# Substitutions in a minibinder against a Synechococcus cAMP phosphodiesterase

A phenylalanine on the target's last helix stands out at this site, ringed by side chains from several helices of the starting binder. The target is a cAMP phosphodiesterase, or one domain of it, from Synechococcus sp. KORDI-100, and the binder has 82 residues. Every structure, gain, loss and tie here is computed rather than measured.

Target: MVNAQAQPAKTKPATNVELNTYLQISAVTFCVARTSGLDFRKSMQVALAGVGNVIFSKHGGVVAGNPKPLTEQQFASNTALNVVSGALRGCPKQVPAKQKEEFNKFLEEAKKSGG

Starting binder: DFDKLIEKGKKEFKGMSQKEILKLLKKKMGKKKFKKFMKQVVKQLENRDFGDFDKEYDFYNFPDALFLLFIIPFPNADKDDD

A model of the two together, with the target as the first chain:
């Protein structure tokens, strides 16, 4: 298994502004991939690859709000979640109906629980 | 590898439902932090509000379970209808 947490000598954590930018670009990337005919999994892989390269090389895997470099799992799961959220606003028809249904159920429950 | 993330998550959560995963999260975080966390989740994921005033958002502090809520109930996620 490749160690995705290798750190360059002098990197700065990604700021929330930078993360917002990267994640918006990733959501657009997902939307374009879906429109081009790639399925959900491949579209997400494409979206993850670009932002992952920036976060792990430019920022040493460290992002605002996390004191340690992200693991590959933390990166992929959190990026994917944010990409789906962005896609539901930017290209809602490109999010498979089953995923949209589960996402909306979760948001409904979160609104009740956060309250 | 995204495919391996999906397979690892399916194993780790043993086919848990969305409700079961949320219950686990609440137990791990405690009631108070879970409520605050869910408020931030709604704000962040529903509106995608990532501006400078959002620096307190934890874009990468979501438990892996949140992503898997959308994948585990549909084990053939790569077979979404086109």
């Amino acid at each position: 298994m490749v160690n995705a947490q290798a750190q360059p000598a002098k990197t700065k954590p990604a700021t929330n502004v930078e993360l917002n930018t990267y994640l918006q670009i990733s959501a657009v990337t997902f939307c374009v991939a879906r429109t081009s005919g790639l399925d959900f999994r491949k579209s997400m892989q494409v979206a993850l690859a670009g932002v992952g390269n920036v976060i792990f090389s430019k920022h040493g895997g460290v992002v605002a709000g996390n004191p340690k470099p992200l693991t590959e799992q933390q990166f992929a799961s959190n990026t994917a979640l944010n990409v789906v959220s962005g896609a539901l606003r930017g290209c809602p028809k490109q999010v498979p109906a089953k995923q949209k249904e589960e996402f909306n159920k979760f948001l409904e429950e979160a609104k009740k629980s956060g309250g | 590898d995204f495919d391996k993330l999906i397979e690892k998550g399916k194993k780790e959560f043993k086919g848990m439902s969305q409700k079961e995963i949320l219950k686990l999260l609440k137990k791990k975080m405690g009631k108070k932090k879970f409520k605050k966390f869910m408020k931030q989740v709604v704000k962040q994921l529903e509106n995608r509000d990532f501006g400078d005033f959002d620096k307190e958002y934890d874009f990468y502090n979501f438990p892996d379970a949140l992503f898997l809520l959308f994948i585990i109930p549909f084990p053939n996620a790569d077979k979404d209808d086109d």

Each trial modifies the parent, the best binder so far.

## 1. Arg48Gly/Tyr60Glu/Asn61Ile

The prediction for Arg48Gly/Tyr60Glu/Asn61Ile is that binding goes down. In the parent, Tyr60 on helix 4 sits among target Leu19, Ile55, Val63, Leu70 and Phe75, a hydrophobic patch that probably suits glutamate poorly. The variant has no reliable pose, so its contacts are unknown.

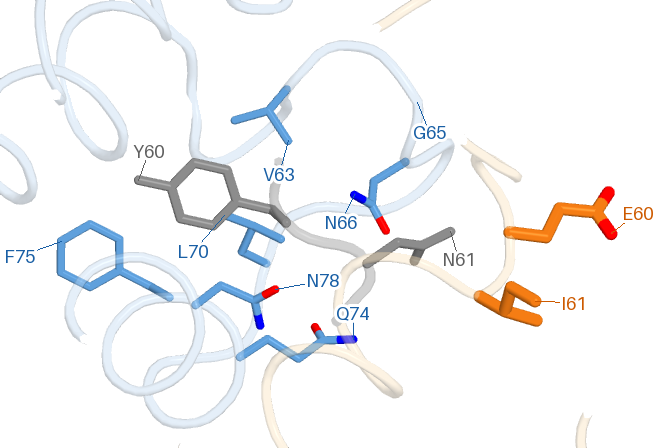
Tyr60Glu/Asn61Ile overlaid on the parent's pose, with old side chains gray, new ones orange, and target residues including Leu70, Phe75 and Asn78 blue. These views use one predicted model apiece and draw its polar contacts as dashes; some don't hold up in repeat predictions, and the text doesn't count them.

## 2. Arg48Gly/Tyr60Glu

Arg48Gly/Tyr60Glu versus the parent: the predicted advantage goes to the parent. Placement stays uncertain even with binder Asn61 intact. Either substitution could be responsible, since glycine removes a loop side chain that hydrogen-bonds to the backbone of target Asn82.

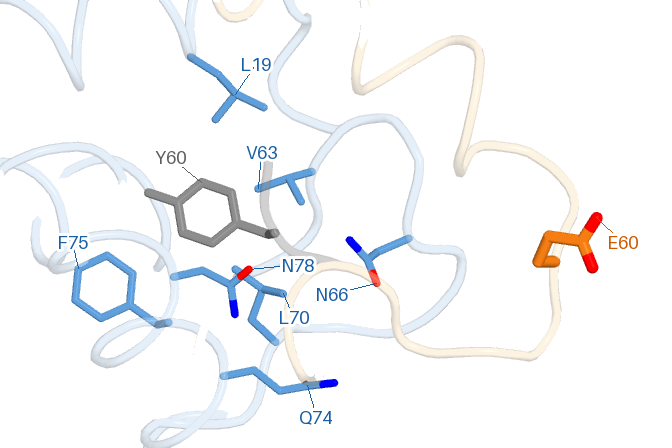
Tyr60Glu overlaid near target Leu19, Val63 and Phe75.

## 3. Glu46Ala/Asn47Ile/Phe67Gln

It would seem that Glu46Ala/Asn47Ile/Phe67Gln leaves predicted affinity far lower. The parent's Glu46 forms a salt bridge with target Lys111, and its Phe67 rests against target Ser77 and Ala80. Losing the charge or the ring may explain why no dependable pose emerges.

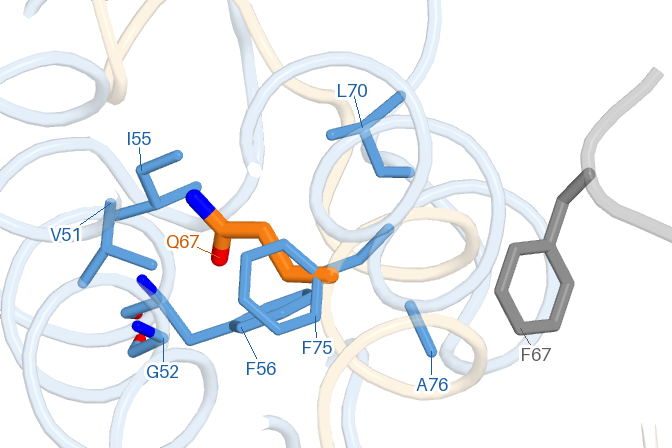
Phe67Gln overlaid with target Leu70, Phe75 and Ala76.

## 4. Arg48Lys/Gly51Asp

The computed affinity of Arg48Lys/Gly51Asp roughly equals that of the parent, which stays. Lysine keeps the hydrogen bond to the backbone of target Asn82 and adds one to its side chain, so arginine appears replaceable. Binder position 51 makes no lasting contact in either form.

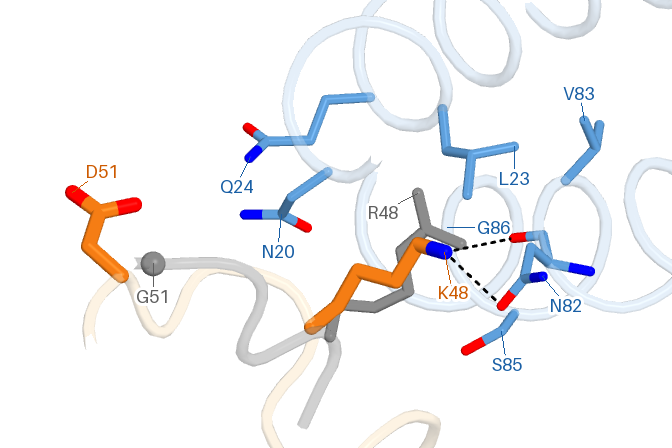
Arg48Lys/Gly51Asp with target Asn20, Gln24 and Asn82.

## 5. Val42Phe/Glu46Arg/Asp80Lys

For Val42Phe/Glu46Arg/Asp80Lys, predicted binding is sharply down, with no settled pose. Binder Val42 on helix 3 fits against target Ala110 and Lys111, where phenylalanine may be too bulky. Arginine also replaces the acidic partner of that lysine with a like charge.

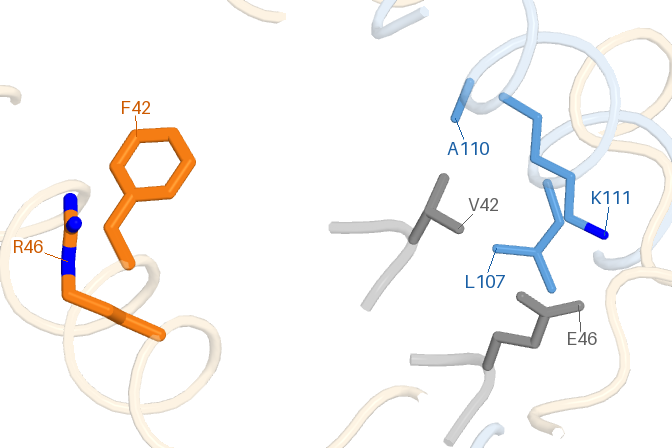
Val42Phe/Glu46Arg overlaid near target Leu107, Ala110 and Lys111.

## 6. Lys39Leu/Gln44Leu/Asp80Trp

Against Lys39Leu/Gln44Leu/Asp80Trp, the parent holds a large predicted advantage. Leucine cannot reproduce the hydrogen bond from binder Gln44 to target Asn82, and the other substitutions alter residues touching target Gly114 and Pro96. The variant cannot be placed reliably, and the effects remain entangled.

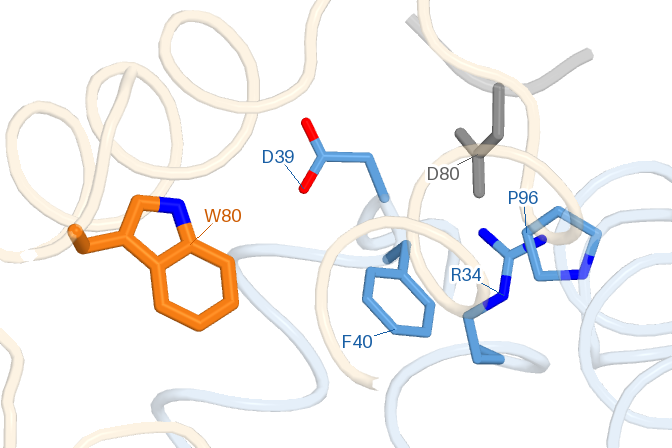
Asp80Trp overlaid near target Arg34, Phe40 and Pro96.

## 7. Lys35Asp/Asp54Gln/Tyr60Glu

Lys35Asp/Asp54Gln/Tyr60Glu appears to leave modelled affinity much lower and the pose unresolved. A carboxylate again replaces the binder's well-packed tyrosine. Changing binder Lys35, beside target Gly114, or binder Asp54, whose backbone bonds to target Asn16, may add to the cost.

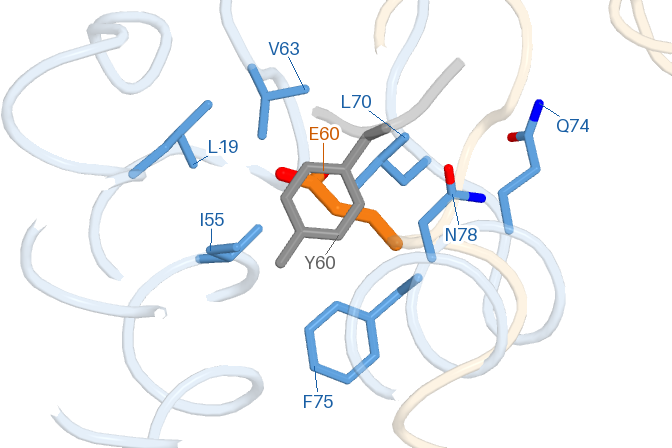
Tyr60Glu overlaid near target Leu19, Ile55 and Leu70.

## 8. Arg48Gly/Phe59Asp/Asp78Lys

The expected affinity of Arg48Gly/Phe59Asp/Asp78Lys trails far behind the parent's. Binder Phe59 covers target Leu19 and Leu23, poor partners for aspartate, while binder Asp78 lies against target Arg41, which could repel lysine. Without a trustworthy pose, both explanations are tentative.

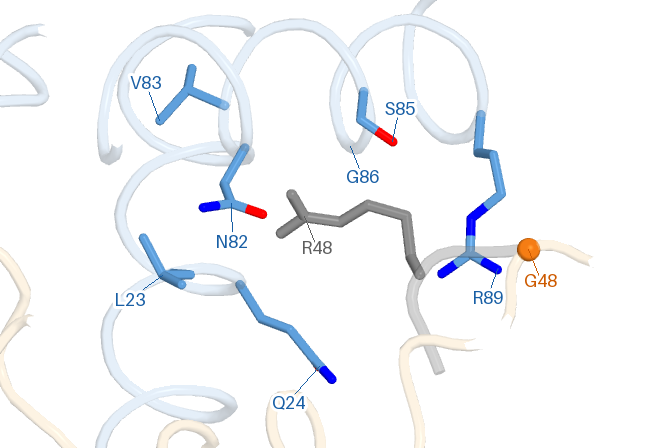
Arg48Gly overlaid near target Asn82, Ser85 and Arg89.

## 9. Phe59Ile/Leu69Phe

The prediction for Phe59Ile/Leu69Phe is a steep drop in binding, with no clear placement. The parent's Phe59 meets target Leu19 and Leu23, and its Leu69 meets Phe106, the target's prominent phenylalanine. Both replacements are hydrophobic, suggesting that shape matters at one position at least.

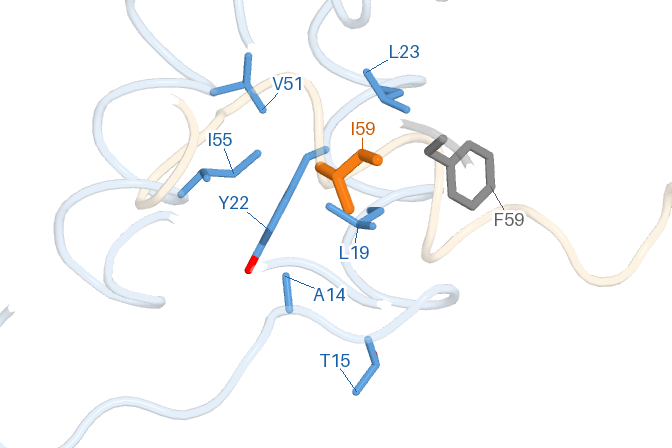
Phe59Ile overlaid near target Leu19, Tyr22 and Leu23.

## 10. Lys35Val/Tyr60Gln

Lys35Val/Tyr60Gln versus the parent: computed binding strongly favors the parent. Glutamine might mimic the tyrosine's hydrogen bond to target Thr79, but hardly its broad packing. The pose is uncertain, and losing binder Lys35 may also contribute.

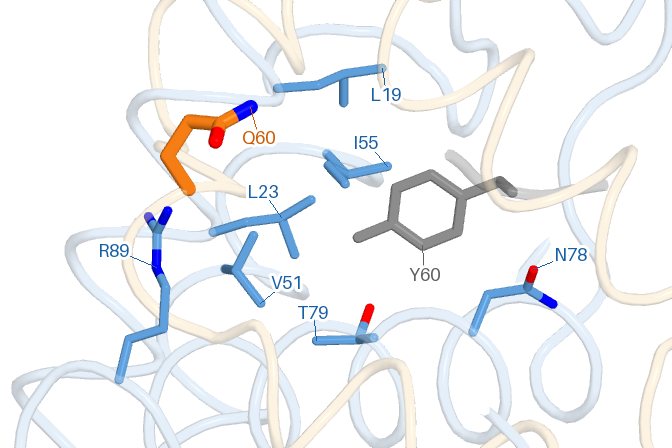
Tyr60Gln overlaid near target Ile55, Asn78 and Thr79.

## 11. Ile6Ser/Leu22Lys/Phe59Trp

It would seem that Ile6Ser/Leu22Lys/Phe59Trp leaves computed affinity far lower. In the parent, Ile6 leans on target Arg41, and Leu22 on target Phe106 and Glu109. Polar replacements probably weaken this packing, and tryptophan may crowd target Leu19 and Leu23, though no firm pose confirms it.

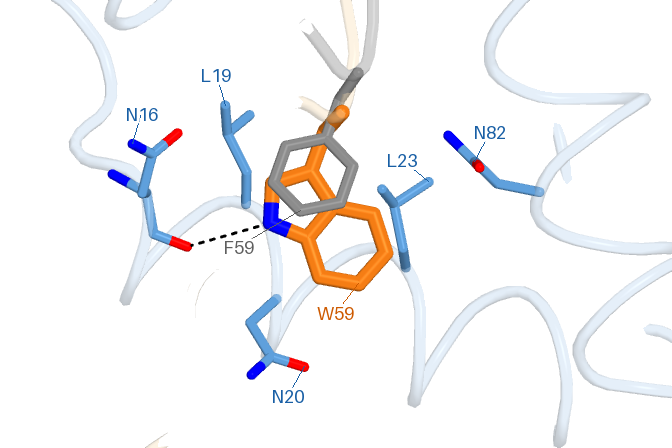
Phe59Trp with target Leu19, Leu23 and Asn82.

## 12. Val42Ala/Lys55Asp

The predicted affinity of Val42Ala/Lys55Asp falls far short of the parent's, and its placement is doubtful. Alanine may leave a gap against target Ala110 and Lys111. With trial 5, this hints that valine's size fits, although reversing the charge of binder Lys55 could matter without direct contact.

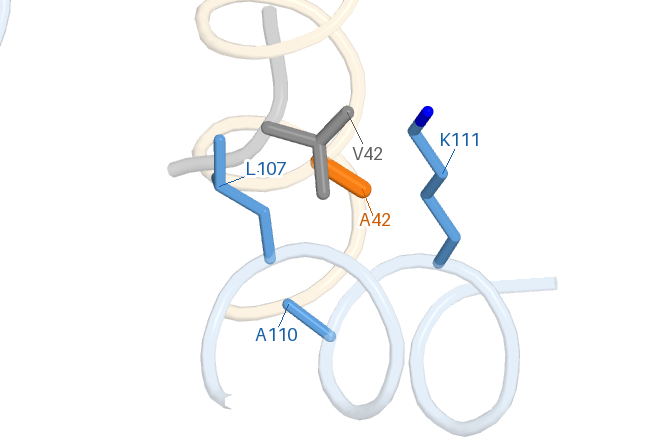
Val42Ala overlaid near target Leu107, Ala110 and Lys111.

## 13. Leu22Glu/Asn47Ser/Asp58Ser

For Leu22Glu/Asn47Ser/Asp58Ser, modelled binding is sharply down, without a convincing pose. The parent's Asn47 and Asp58 have little or no target contact. Suspicion therefore falls on replacing its Leu22 with an acid beside target Phe106 and the similarly charged Glu109.

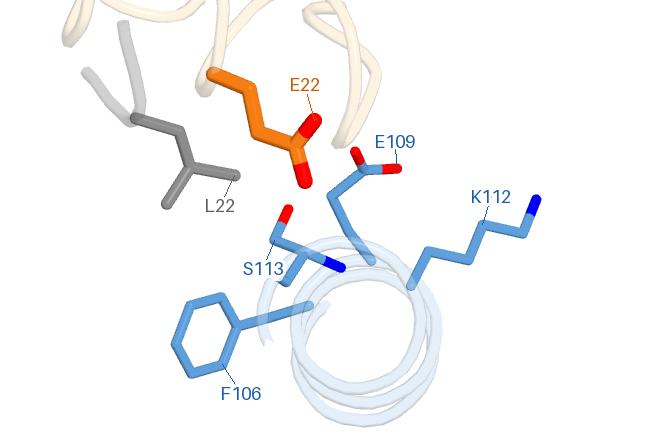
Leu22Glu overlaid near target Phe106 and Glu109.

## 14. Asp1Ser/Ile6Val/Leu66Trp

Asp1Ser/Ile6Val/Leu66Trp versus the parent: a large predicted advantage goes to the variant, which becomes the parent. The pose shifts. Binder Leu66 lies against target Leu81 and Phe106, whereas its tryptophan replacement meets target Gln73 and binder Leu68 takes over that hydrophobic pair.

Binder Val6 still touches target Arg41, while binder Ser1 only grazes target Glu72, giving up a backbone hydrogen bond. Binder Gln18 gains contact with target Lys105, and helix 1 sheds some packing. The bulky tryptophan may drive a better seating of helix 5, but its effect is not isolated.

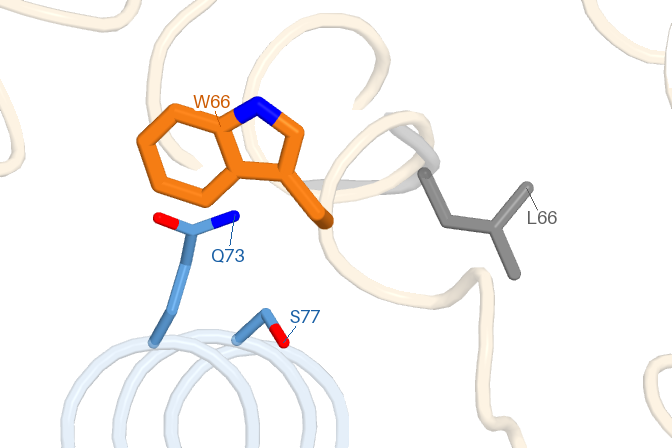
Leu66Trp near target Gln73 and Ser77, with the old binder overlaid on the new pose.

## 15. Leu22Phe/Ala77Val/Lys79Pro

Leu22Phe/Ala77Val/Lys79Pro appears to leave predicted affinity lower. Phenylalanine retains leucine's contacts with target Phe106 and Glu109, and neither loop position engages the target steadily. Binder Asp82 loses its salt bridge to target Arg34, perhaps through a reshaped tail, which may outweigh new contacts with target Leu107 and Ser77.

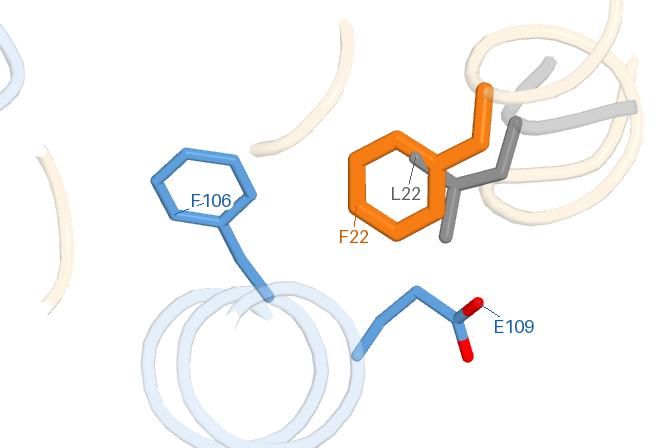
Leu22Phe with target Phe106 and Glu109.

## 16. Pro73Val/Lys79Pro

The computed affinity of Pro73Val/Lys79Pro exceeds the parent's, and both substitutions are carried forward. Binder Pro73 touches target Phe40, Ala80, Leu81 and Val84 and bonds through its backbone to target Gln99. Valine instead meets target Leu81 and Phe103 as the pose shifts again. Binder Phe2 gains target Phe40, Arg41 and Ala80, while binder Tyr60 leaves target Val63 and Phe75.

Valine offers hydrophobic bulk and restores a backbone amide hydrogen in helix 5. It is the likelier contributor, since Lys79Pro makes no steady contact and also occurs in trial 15, but neither is tested alone.

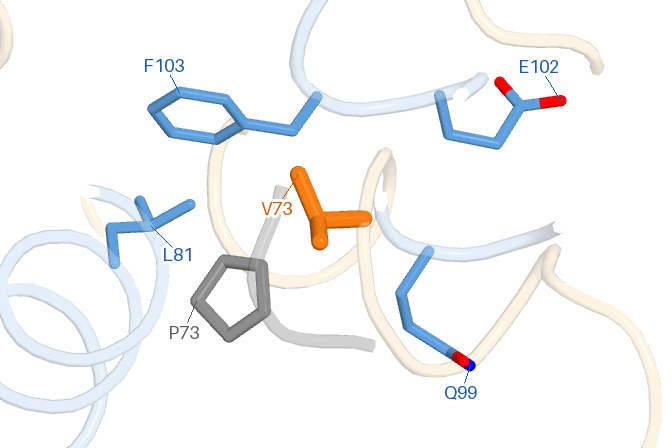
Pro73Val near target Leu81 and Phe103, with the old binder overlaid on the new pose.

## 17. Asp54Ile/Asp58Gln

The prediction for Asp54Ile/Asp58Gln is essentially flat binding, so the parent stays. Isoleucine trades a glancing contact with target Gly65 for packing against target Val63, and glutamine just brushes target Asn78. These positions seem peripheral in this pose.

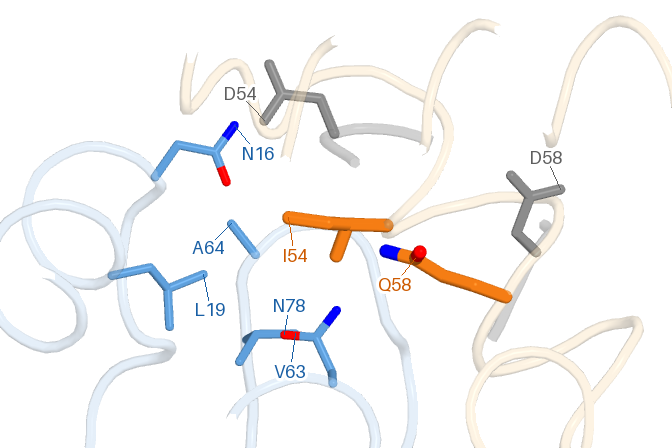
Asp54Ile/Asp58Gln near target Val63 and Asn78, with the old binder overlaid on the new pose.

## 18. Phe34Gln/Phe67Arg

Against Phe34Gln/Phe67Arg, the parent has a large computed advantage. Its Phe34 rests on target Ser113 and its Phe67 on target Gln73. The variant finds no reliable pose, perhaps because these rings support the binder's fold as well as the interface.

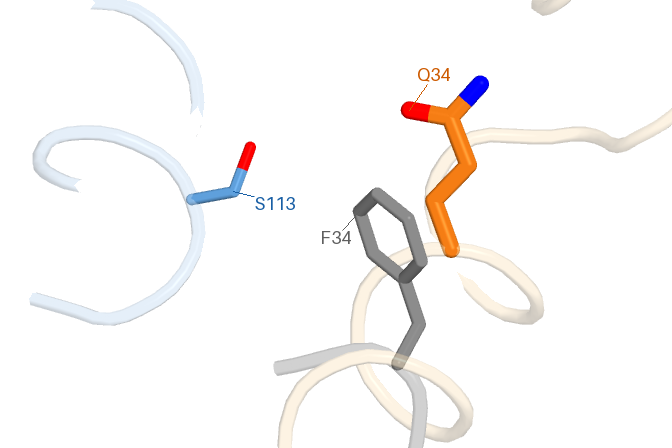
Phe34Gln overlaid near target Ser113.

## The best design

The best design carries Asp1Ser/Ile6Val/Leu66Trp/Pro73Val/Lys79Pro. It is predicted to bind far better than the start, through a confidently modelled interface.

Final binder: SFDKLVEKGKKEFKGMSQKEILKLLKKKMGKKKFKKFMKQVVKQLENRDFGDFDKEYDFYNFPDAWFLLFIIVFPNADPDDD

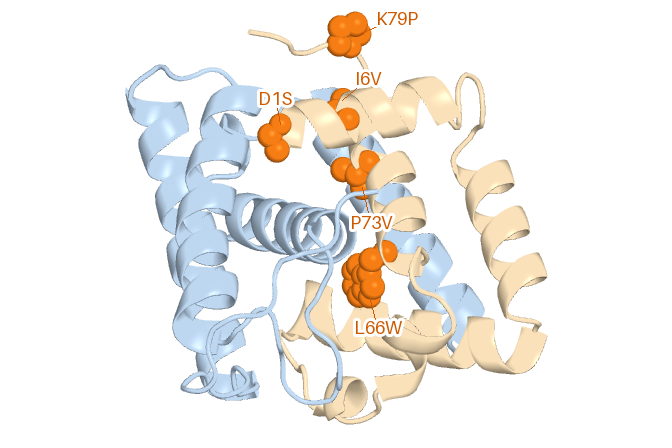
The final complex, with the target pale blue, the binder pale orange and the substituted side chains as orange spheres.

## What the target wants

The predictions favor broad hydrophobic coverage. Binder Leu22, Val41, Leu69 and Ile72 surround target Phe106. Binder Leu45, Trp66, Val73 and Phe74 cover target Leu81, and binder Phe2 and Phe74 meet target Phe40 and Met44. Around these patches, binder Asp3 and Glu7 pair with target Arg41, binder Glu46 with target Lys111, and binder Asp81 with target Arg34, while binder Gln44 hydrogen-bonds to target Asn78 and Asn82.

Because substitutions come in groups, individual preferences are inferences. On the binder, the predictions favor valine at 42 and 73, leucine at 22, tryptophan at 66, and the original aromatics at 34, 59, 60 and 67, although 59 and 60 are tested only before the pose shifts. They disfavor putting charged or polar side chains at these packing positions, resizing Val42, and removing the acid that faces target Lys111.